User: The target is the AP complex subunit sigma from Euteleostomi.

Target sequence: MIKAILIFNNHGKPRLSKFYEHYSEDTEQQIIRETFHLVSKRDENVCNFLEGGMLIDGSDNKLIYRHYATLYFVFCVDSSESELGILDLIQVFVETLDKCFENVCELDLIFHVDKVHNILAEMVMGGMVLETNMNEIITQVDAQNKMEKSETFIFQSPRQDR

Starting binder: GREEIRREIRILRRDIRRAKEYRRYYQEEIENNEDLDEEAIEEYREKIIELEELIVYYRTEIRRLERLLQ

Predicted structure:
């Protein structure tokens, strides 16, 4: 089970946090702070990182991550998840973001966080992997964006996509 | 390695360009969009401040990485 998905910049500011289990706000903030502390020391280390205690519930959980220029993409998972499978999922997520934002950057996460959450929602549901095909993910996100526009939500990037 | 550092610098320079594009968009909206109410104008001013802070942060990070290449 995927328990949390976190994105940080190089200074540890969270740019996205998604929890698939219910925690208090204080516990969520503690998980966020400790996760960055741990992954920033181990830059480029994508395996064998087991974290117990305060991260989630003291279970035998893993932090599996990739550092992509100015962003850390971190998945906190239990022992039922394959490390290689989660690394592949992170790659699909980053490639999907790159396609949607034309080389995703921190600013896209700041100003379009709802679109990033919509992408995640097509990939992971209730901590379970739902879809890994990038074209299918994009198709479902575009359908979602169309519905949100009719409810007066605006998903616009001021980037020069013209 | 050194090639990885050079790649990070290139990405940060791209991010500065994008931050300037976002800033220009909001500046032009404040100046030209007659439909903006005062609350929206103030929100856009706050976004411009955040973008200026991010540009400073990206430039500082580039300087740090350039020192590592020396």
């Amino acid at each position: 089970m995927i328990k949390a998905i976190l994105i940080f910049n190089n200074h540890g500011k969270p740019r996205l946090s998604k929890f698939y289990e219910h925690y208090s706000e204080d516990t969520e903030q503690q998980i966020i702070r400790e996760t960055f502390h741990l992954v920033s020391k181990r830059d480029e280390n994508v395996c064998n990182f087991l974290e117990g205690g305060m991260l989630i519930d003291g279970s035998d959980n893993k932090l599996i991550y990739r550092h992509y220029a100015t962003l850390y993409f971190v998945f906190c998972v239990d022992s039922s998840e394959s490390e290689l499978g989660i690394l592949d999922l992170i790659q699909v997520f980053v490639e999907t973001l790159d396609k949607c934002f034309e080389n995703v950057c921190e600013l896209d996460l700041i100003f379009h966080v709802d679109k990033v959450h919509n992408i995640l929602a097509e990939m992971v549901m209730g901590g379970m992997v739902l879809e890994t095909n990038m074209n299918e993910i994009i198709t479902q996100v575009d359908a979602q964006n169309k519905m949100e526009k009719s409810e007066t939500f605006i998903f616009q990037s001021p980037r020069q996509d013209r | 390695g050194r090639e990885e550092i050079r790649r990070e610098i290139r990405i940060l320079r791209r991010d500065i360009r994008r931050a300037k594009e976002y800033r220009r968009y909001y500046q032009e909206e404040i100046e030209n969009n007659e439909d903006l109410d005062e609350e929206a104008i103030e929100e856009y001013r706050e976004k411009i401040i955040e973008l200026e802070e991010l540009i400073v942060y990206y430039r500082t990070e580039i300087r740090r990485l350039e020192r590592l290449l020396q």

All structures and binding effects here are predicted by a model, and none is an experimental finding.

What happens with the binder edits E21D and L51M?

Model: The pair is computed to be unfavorable, so the starting design remains the incumbent, the best so far. Binder L51, on helix 2, rests against target F111, while E21, on helix 1, has no lasting contact. Flexible methionine may fit less snugly than leucine, but the mutant has no reliable pose to confirm that.

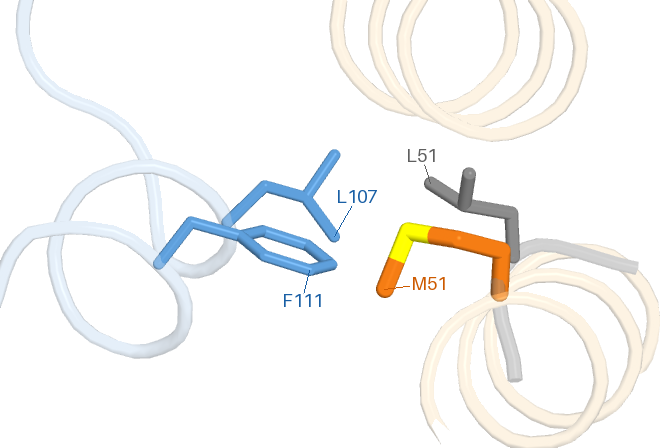
L51M near target L107 and F111, with the old side chain gray, the new one orange and target residues blue. These views use one predicted model apiece and draw its polar contacts as dashes; the text counts only contacts that most of the models share.

User: What about E8D with R14G, both on helix 1?

Model: This is a predicted loss. Binder E8 makes no steady contact, but R14 hydrogen-bonds to the backbone of target N103. Glycine removes that side chain and tends to loosen helices, which may explain why the mutant cannot be placed with confidence.

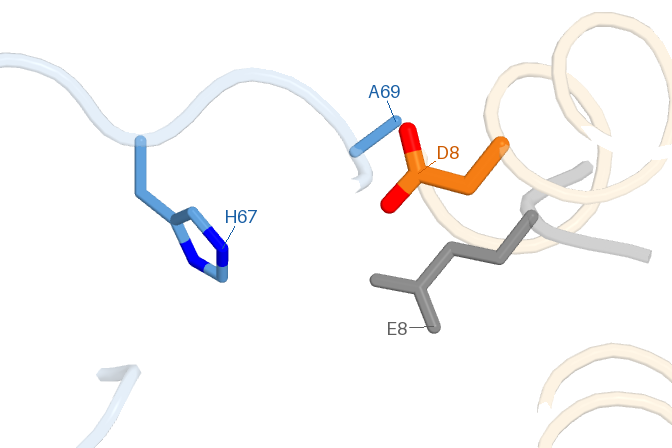
E8D with target H67 and A69.

User: And E8I with L51F?

Model: The mutant is predicted to weaken binding. Its pose is uncertain, so the new contacts are unknown. A rigid ring at binder position 51 may crowd target F111 where leucine fits, though E8I could also contribute.

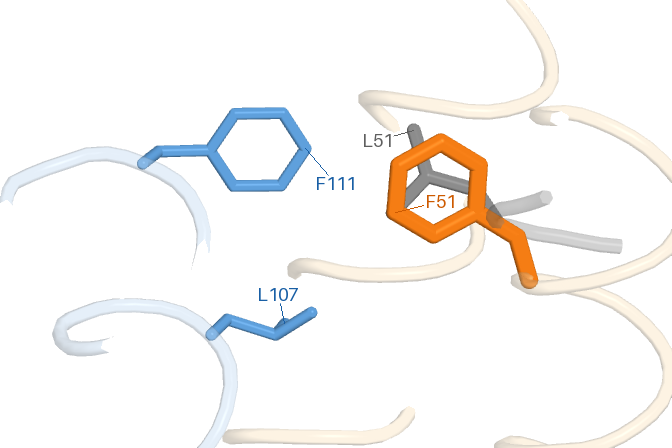
L51F beside target L107 and F111.

User: How do K47I and Y57D fare on helix 2?

Model: The modelled interface improves, and this mutant becomes the incumbent. Binder I47 keeps lysine's contact with target F111 and adds P158, plausibly because a nonpolar side chain suits those rings. Binder D57 touches and hydrogen-bonds to target H11 as tyrosine does, but brings a negative charge near target E106.

The binder also shifts. Its D15 meets target C105, its Y22 meets F155, and its E46 forms a salt bridge with R159. Hydrogen bonds disappear from binder R18 to the target's E102 and N103 backbone, and from binder Y22 to target D108. Neither edit can take the credit alone.

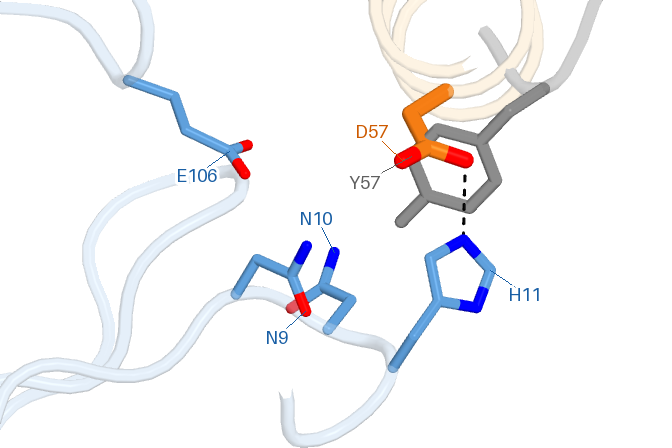
Y57D among target N9, N10, H11 and E106.

User: What do R6E and Y22L do?

Model: They are computed to be unfavorable. Binder position 6 has no steady contact in either form. Binder Y22, on helix 1, lies against target L107, F111 and F155, whereas leucine reaches only F111. The broad ring probably spans this nonpolar patch better.

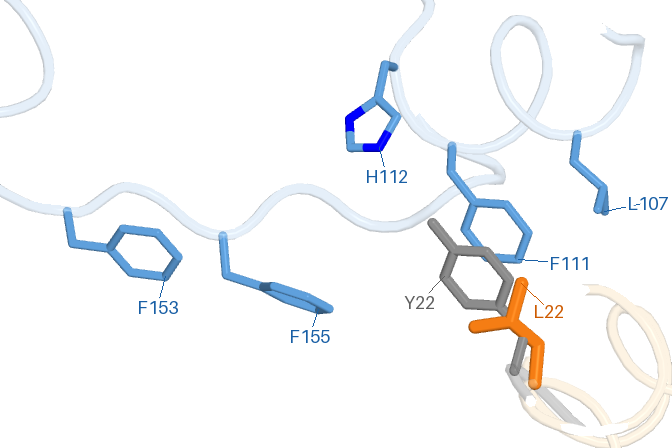
Y22L with target L107, F111, H112, F153 and F155.

User: What about I11R with E53I?

Model: Predicted binding is essentially unchanged, and the incumbent stays. On helix 1, R11 keeps isoleucine's contact with target N103, adding a salt bridge to D98 and a hydrogen bond to the V104 backbone. On helix 2, I53 grazes target H11, where E53 has no lasting contact. The cost of removing water from the new polar contacts may offset their benefit.

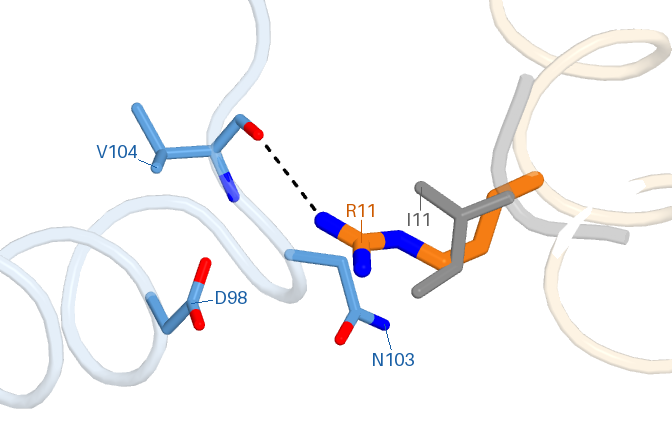
I11R with target D98, N103 and V104.

User: And D15P with E50R?

Model: The result is a large predicted loss, with no dependable pose. Binder E50, on helix 2, forms salt bridges with target K13 and R15, so arginine would face charges like its own. Binder D15 touches target C105 from within helix 1, which proline could kink. Either change might be enough.

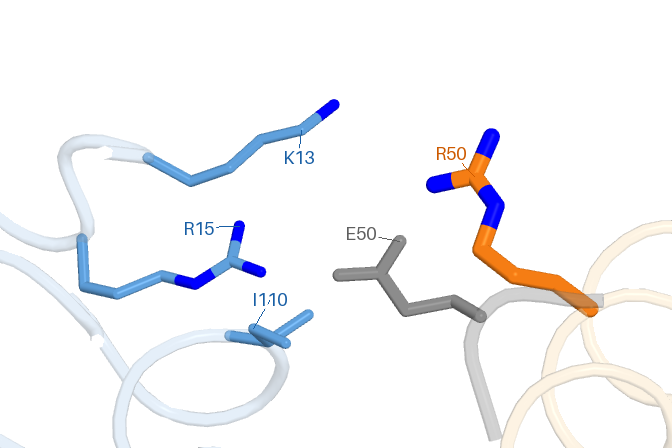
E50R near target K13, R15 and I110.

User: How does D15L with E61V compare?

Model: It is predicted to weaken binding greatly. In the incumbent, D15 sits against target C105, and E61 on helix 2 against target T70. Both edits replace an acid with a nonpolar group, perhaps unsuitable at partly exposed sites, but without a trustworthy pose the cause stays open.

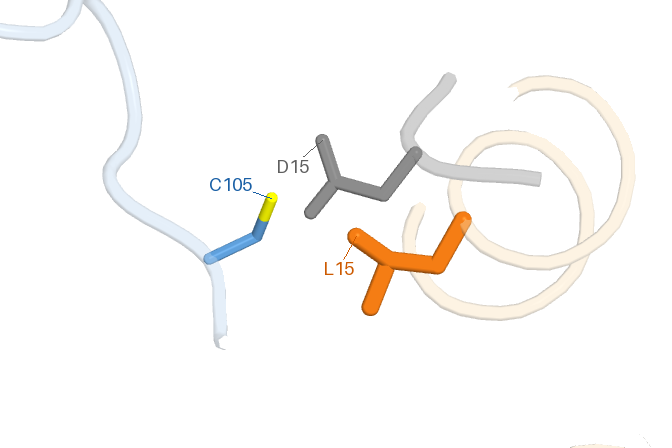
D15L beside target C105.

User: What follows from L54W and D57I on helix 2?

Model: The modelled interface deteriorates. Binder L54 nestles against target E106, L107 and I110, and tryptophan trades the E106 contact for R15. Binder I57 loses aspartate's hold on target H11.

The binder moves, possibly to accommodate the large ring. Its R18 and Y22 gain hydrogen bonds, but its D15, A19 and Y22 part from target C105, L107 and F155, respectively.

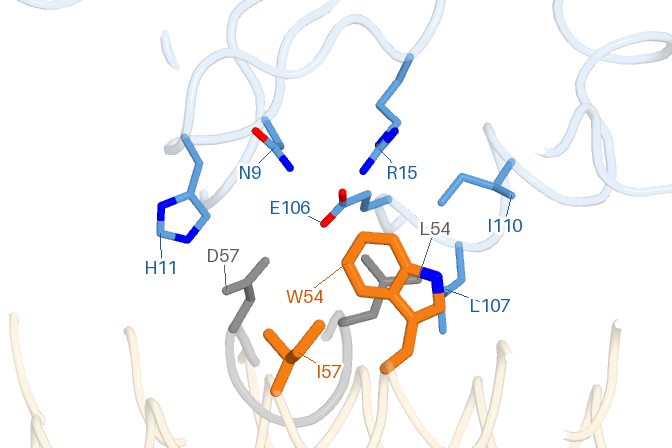
L54W and D57I with target N9, H11, R15, E106, L107 and I110.

User: And E43M with L54F?

Model: This pair is computed to be unfavorable, and no convincing pose emerges. Binder E43, on helix 2, only brushes target S157, so suspicion falls on position 54. As with tryptophan, a ring may fit poorly in leucine's place by target L107, though neither substitution appears alone.

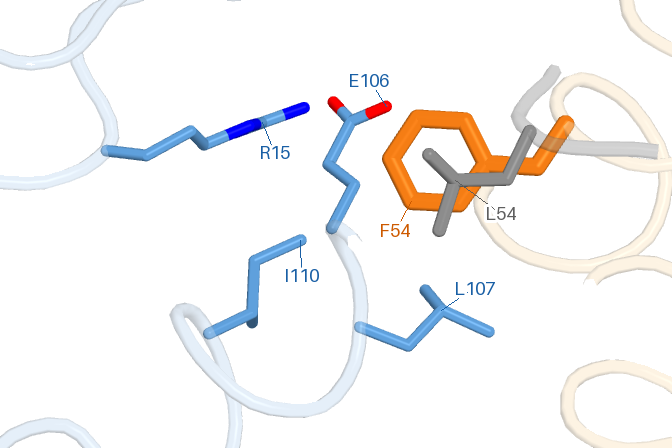
L54F among target R15, E106, L107 and I110.

User: What about E53Q and Y58N on helix 2?

Model: They bring a predicted gain, and both pass into the new incumbent. Unlike glutamate, binder Q53 leans on target H11 and hydrogen-bonds to it. Binder N58 gives up tyrosine's packing against target T70 and E106, merely skimming T70, and the salt bridge from binder E46 to target R159 goes too. The neutral amide's contact with H11 may outweigh these losses, but the edits are not separated.

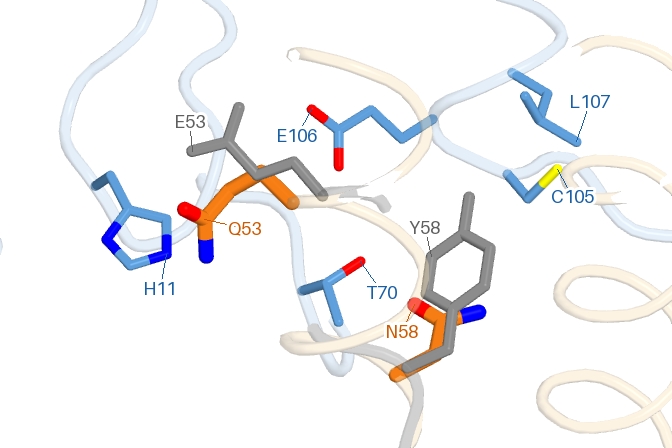
Y58N and E53Q with target H11, T70, C105, E106 and L107.

User: How do Y26F and L51I fare?

Model: The modelled interface deteriorates sharply. Binder Y26, on helix 1, touches target F111 and hydrogen-bonds to the Q156 backbone. Phenylalanine contacts F111 and F155 but lacks the hydroxyl for that bond. Binder position 51 switches from target F111 to L107.

The pose shifts as well: binder R7 and I11 lose target N103, while binder R14 and R18 rearrange their contacts nearby. Even conservative edits can apparently unsettle the fit around target F111.

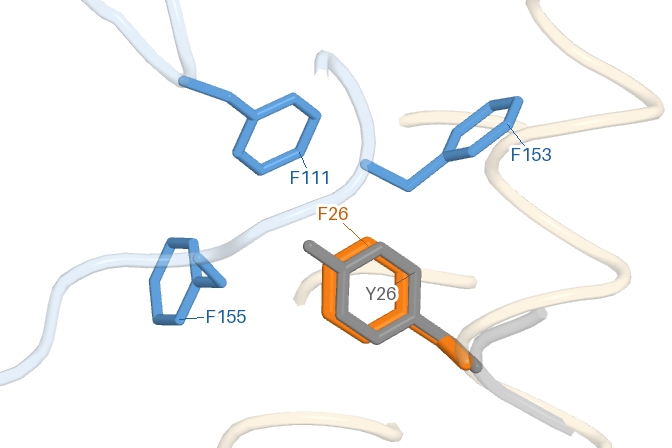
Y26F with target F111, F153 and F155, the old binder overlaid on the new pose.

User: What happens with R14N and L54E?

Model: They are computed to be strongly unfavorable, leaving no credible pose. Binder R14 hydrogen-bonds to the backbone of target E102 and N103, which asparagine may be too short to reach. L54E would put a negative charge beside the target's acidic E106 and nonpolar L107, a likely mismatch with both.

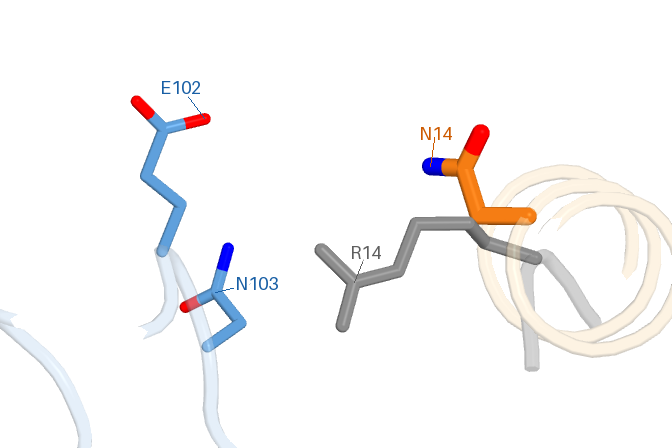
R14N near target E102 and N103.

User: And I47Y with Q53E?

Model: That is a predicted loss. Binder Y47 keeps target P158 and picks up S157, but loses isoleucine's contact with F111. Returning binder position 53 to glutamate removes its hydrogen bond and packing with target H11. Either loss could matter.

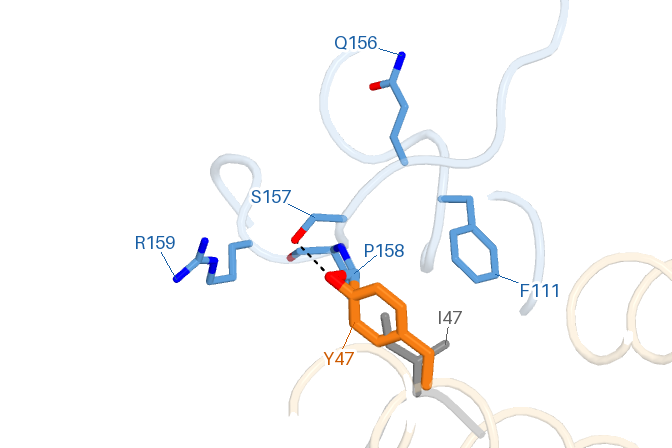
I47Y with target F111, Q156, S157, P158 and R159.

User: What about Y25L with L51W?

Model: These edits are predicted to weaken binding severely, and the mutant's placement is unresolved. In the incumbent, Y25 on helix 1 lies against target F155, and L51 against target F111. Leucine may fall short of F155, while tryptophan may overfill the space beside F111.

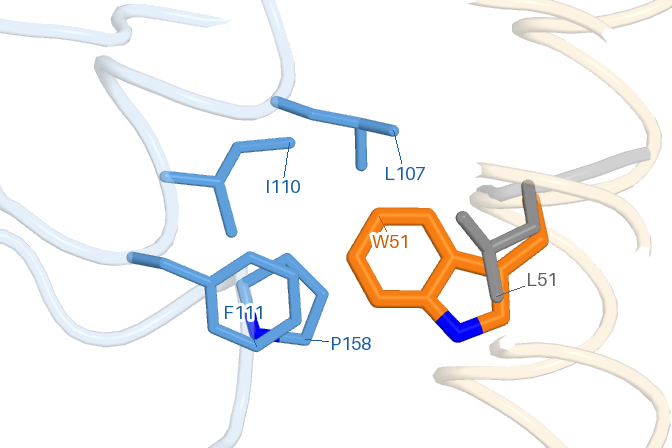
L51W among target L107, I110, F111 and P158.

User: What do D57Y and N58F do?

Model: They are predicted to strengthen binding, making this mutant the incumbent. Binder Y57 rests on target T70, giving up aspartate's contacts with H11 but removing the negative charge near target E106. Binder F58 lightly touches target C105 and L107 instead of T70, and binder Y22 loses L107. Less repulsion and more nonpolar surface are plausible reasons, though their shares are unknown.

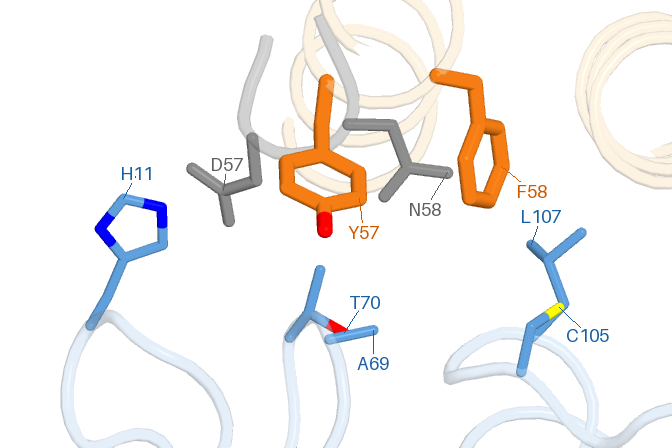
D57Y and N58F with target H11, A69, T70, C105 and L107.

User: Which design is best overall?

Model: This last incumbent is, with a large predicted gain over the start. It carries K47I, E53Q and Y58F, with position 57 back at tyrosine.

Final sequence: GREEIRREIRILRRDIRRAKEYRRYYQEEIENNEDLDEEAIEEYREIIIELEQLIVYFRTEIRRLERLLQ

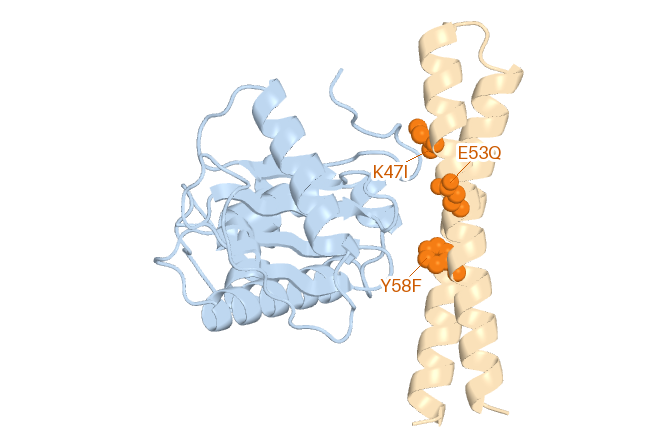
The whole final complex, target pale blue and binder pale orange, with side chains that differ from the start as orange spheres.

User: What does this target want from a binder?

Model: The predictions favor close nonpolar packing over target L107, F111, F155 and P158. Binder helix 1 supplies small A19 and aromatic Y22, Y25 and Y26, while helix 2 supplies aliphatic I47, L51 and L54. Further along, they favor binder Y57, against target T70, together with F58. Binder Q53 is retained, though it shows no steady contact in the final complex.

Around that patch, the favored pattern is polar: binder E50 pairs with target K13 and R15, binder R18 with target D108, and binder R7 and R14 hydrogen-bond to the target loop around N103. Binder D15 lies against target C105.

Because the edits come in pairs, advice on single positions is inferred. The predictions argue against replacing the binder's leucines at 51 and 54, even with similar residues, shrinking its tyrosines at 22 and 25, shortening R14, reversing the charge of E50, or putting glycine or proline within helix 1.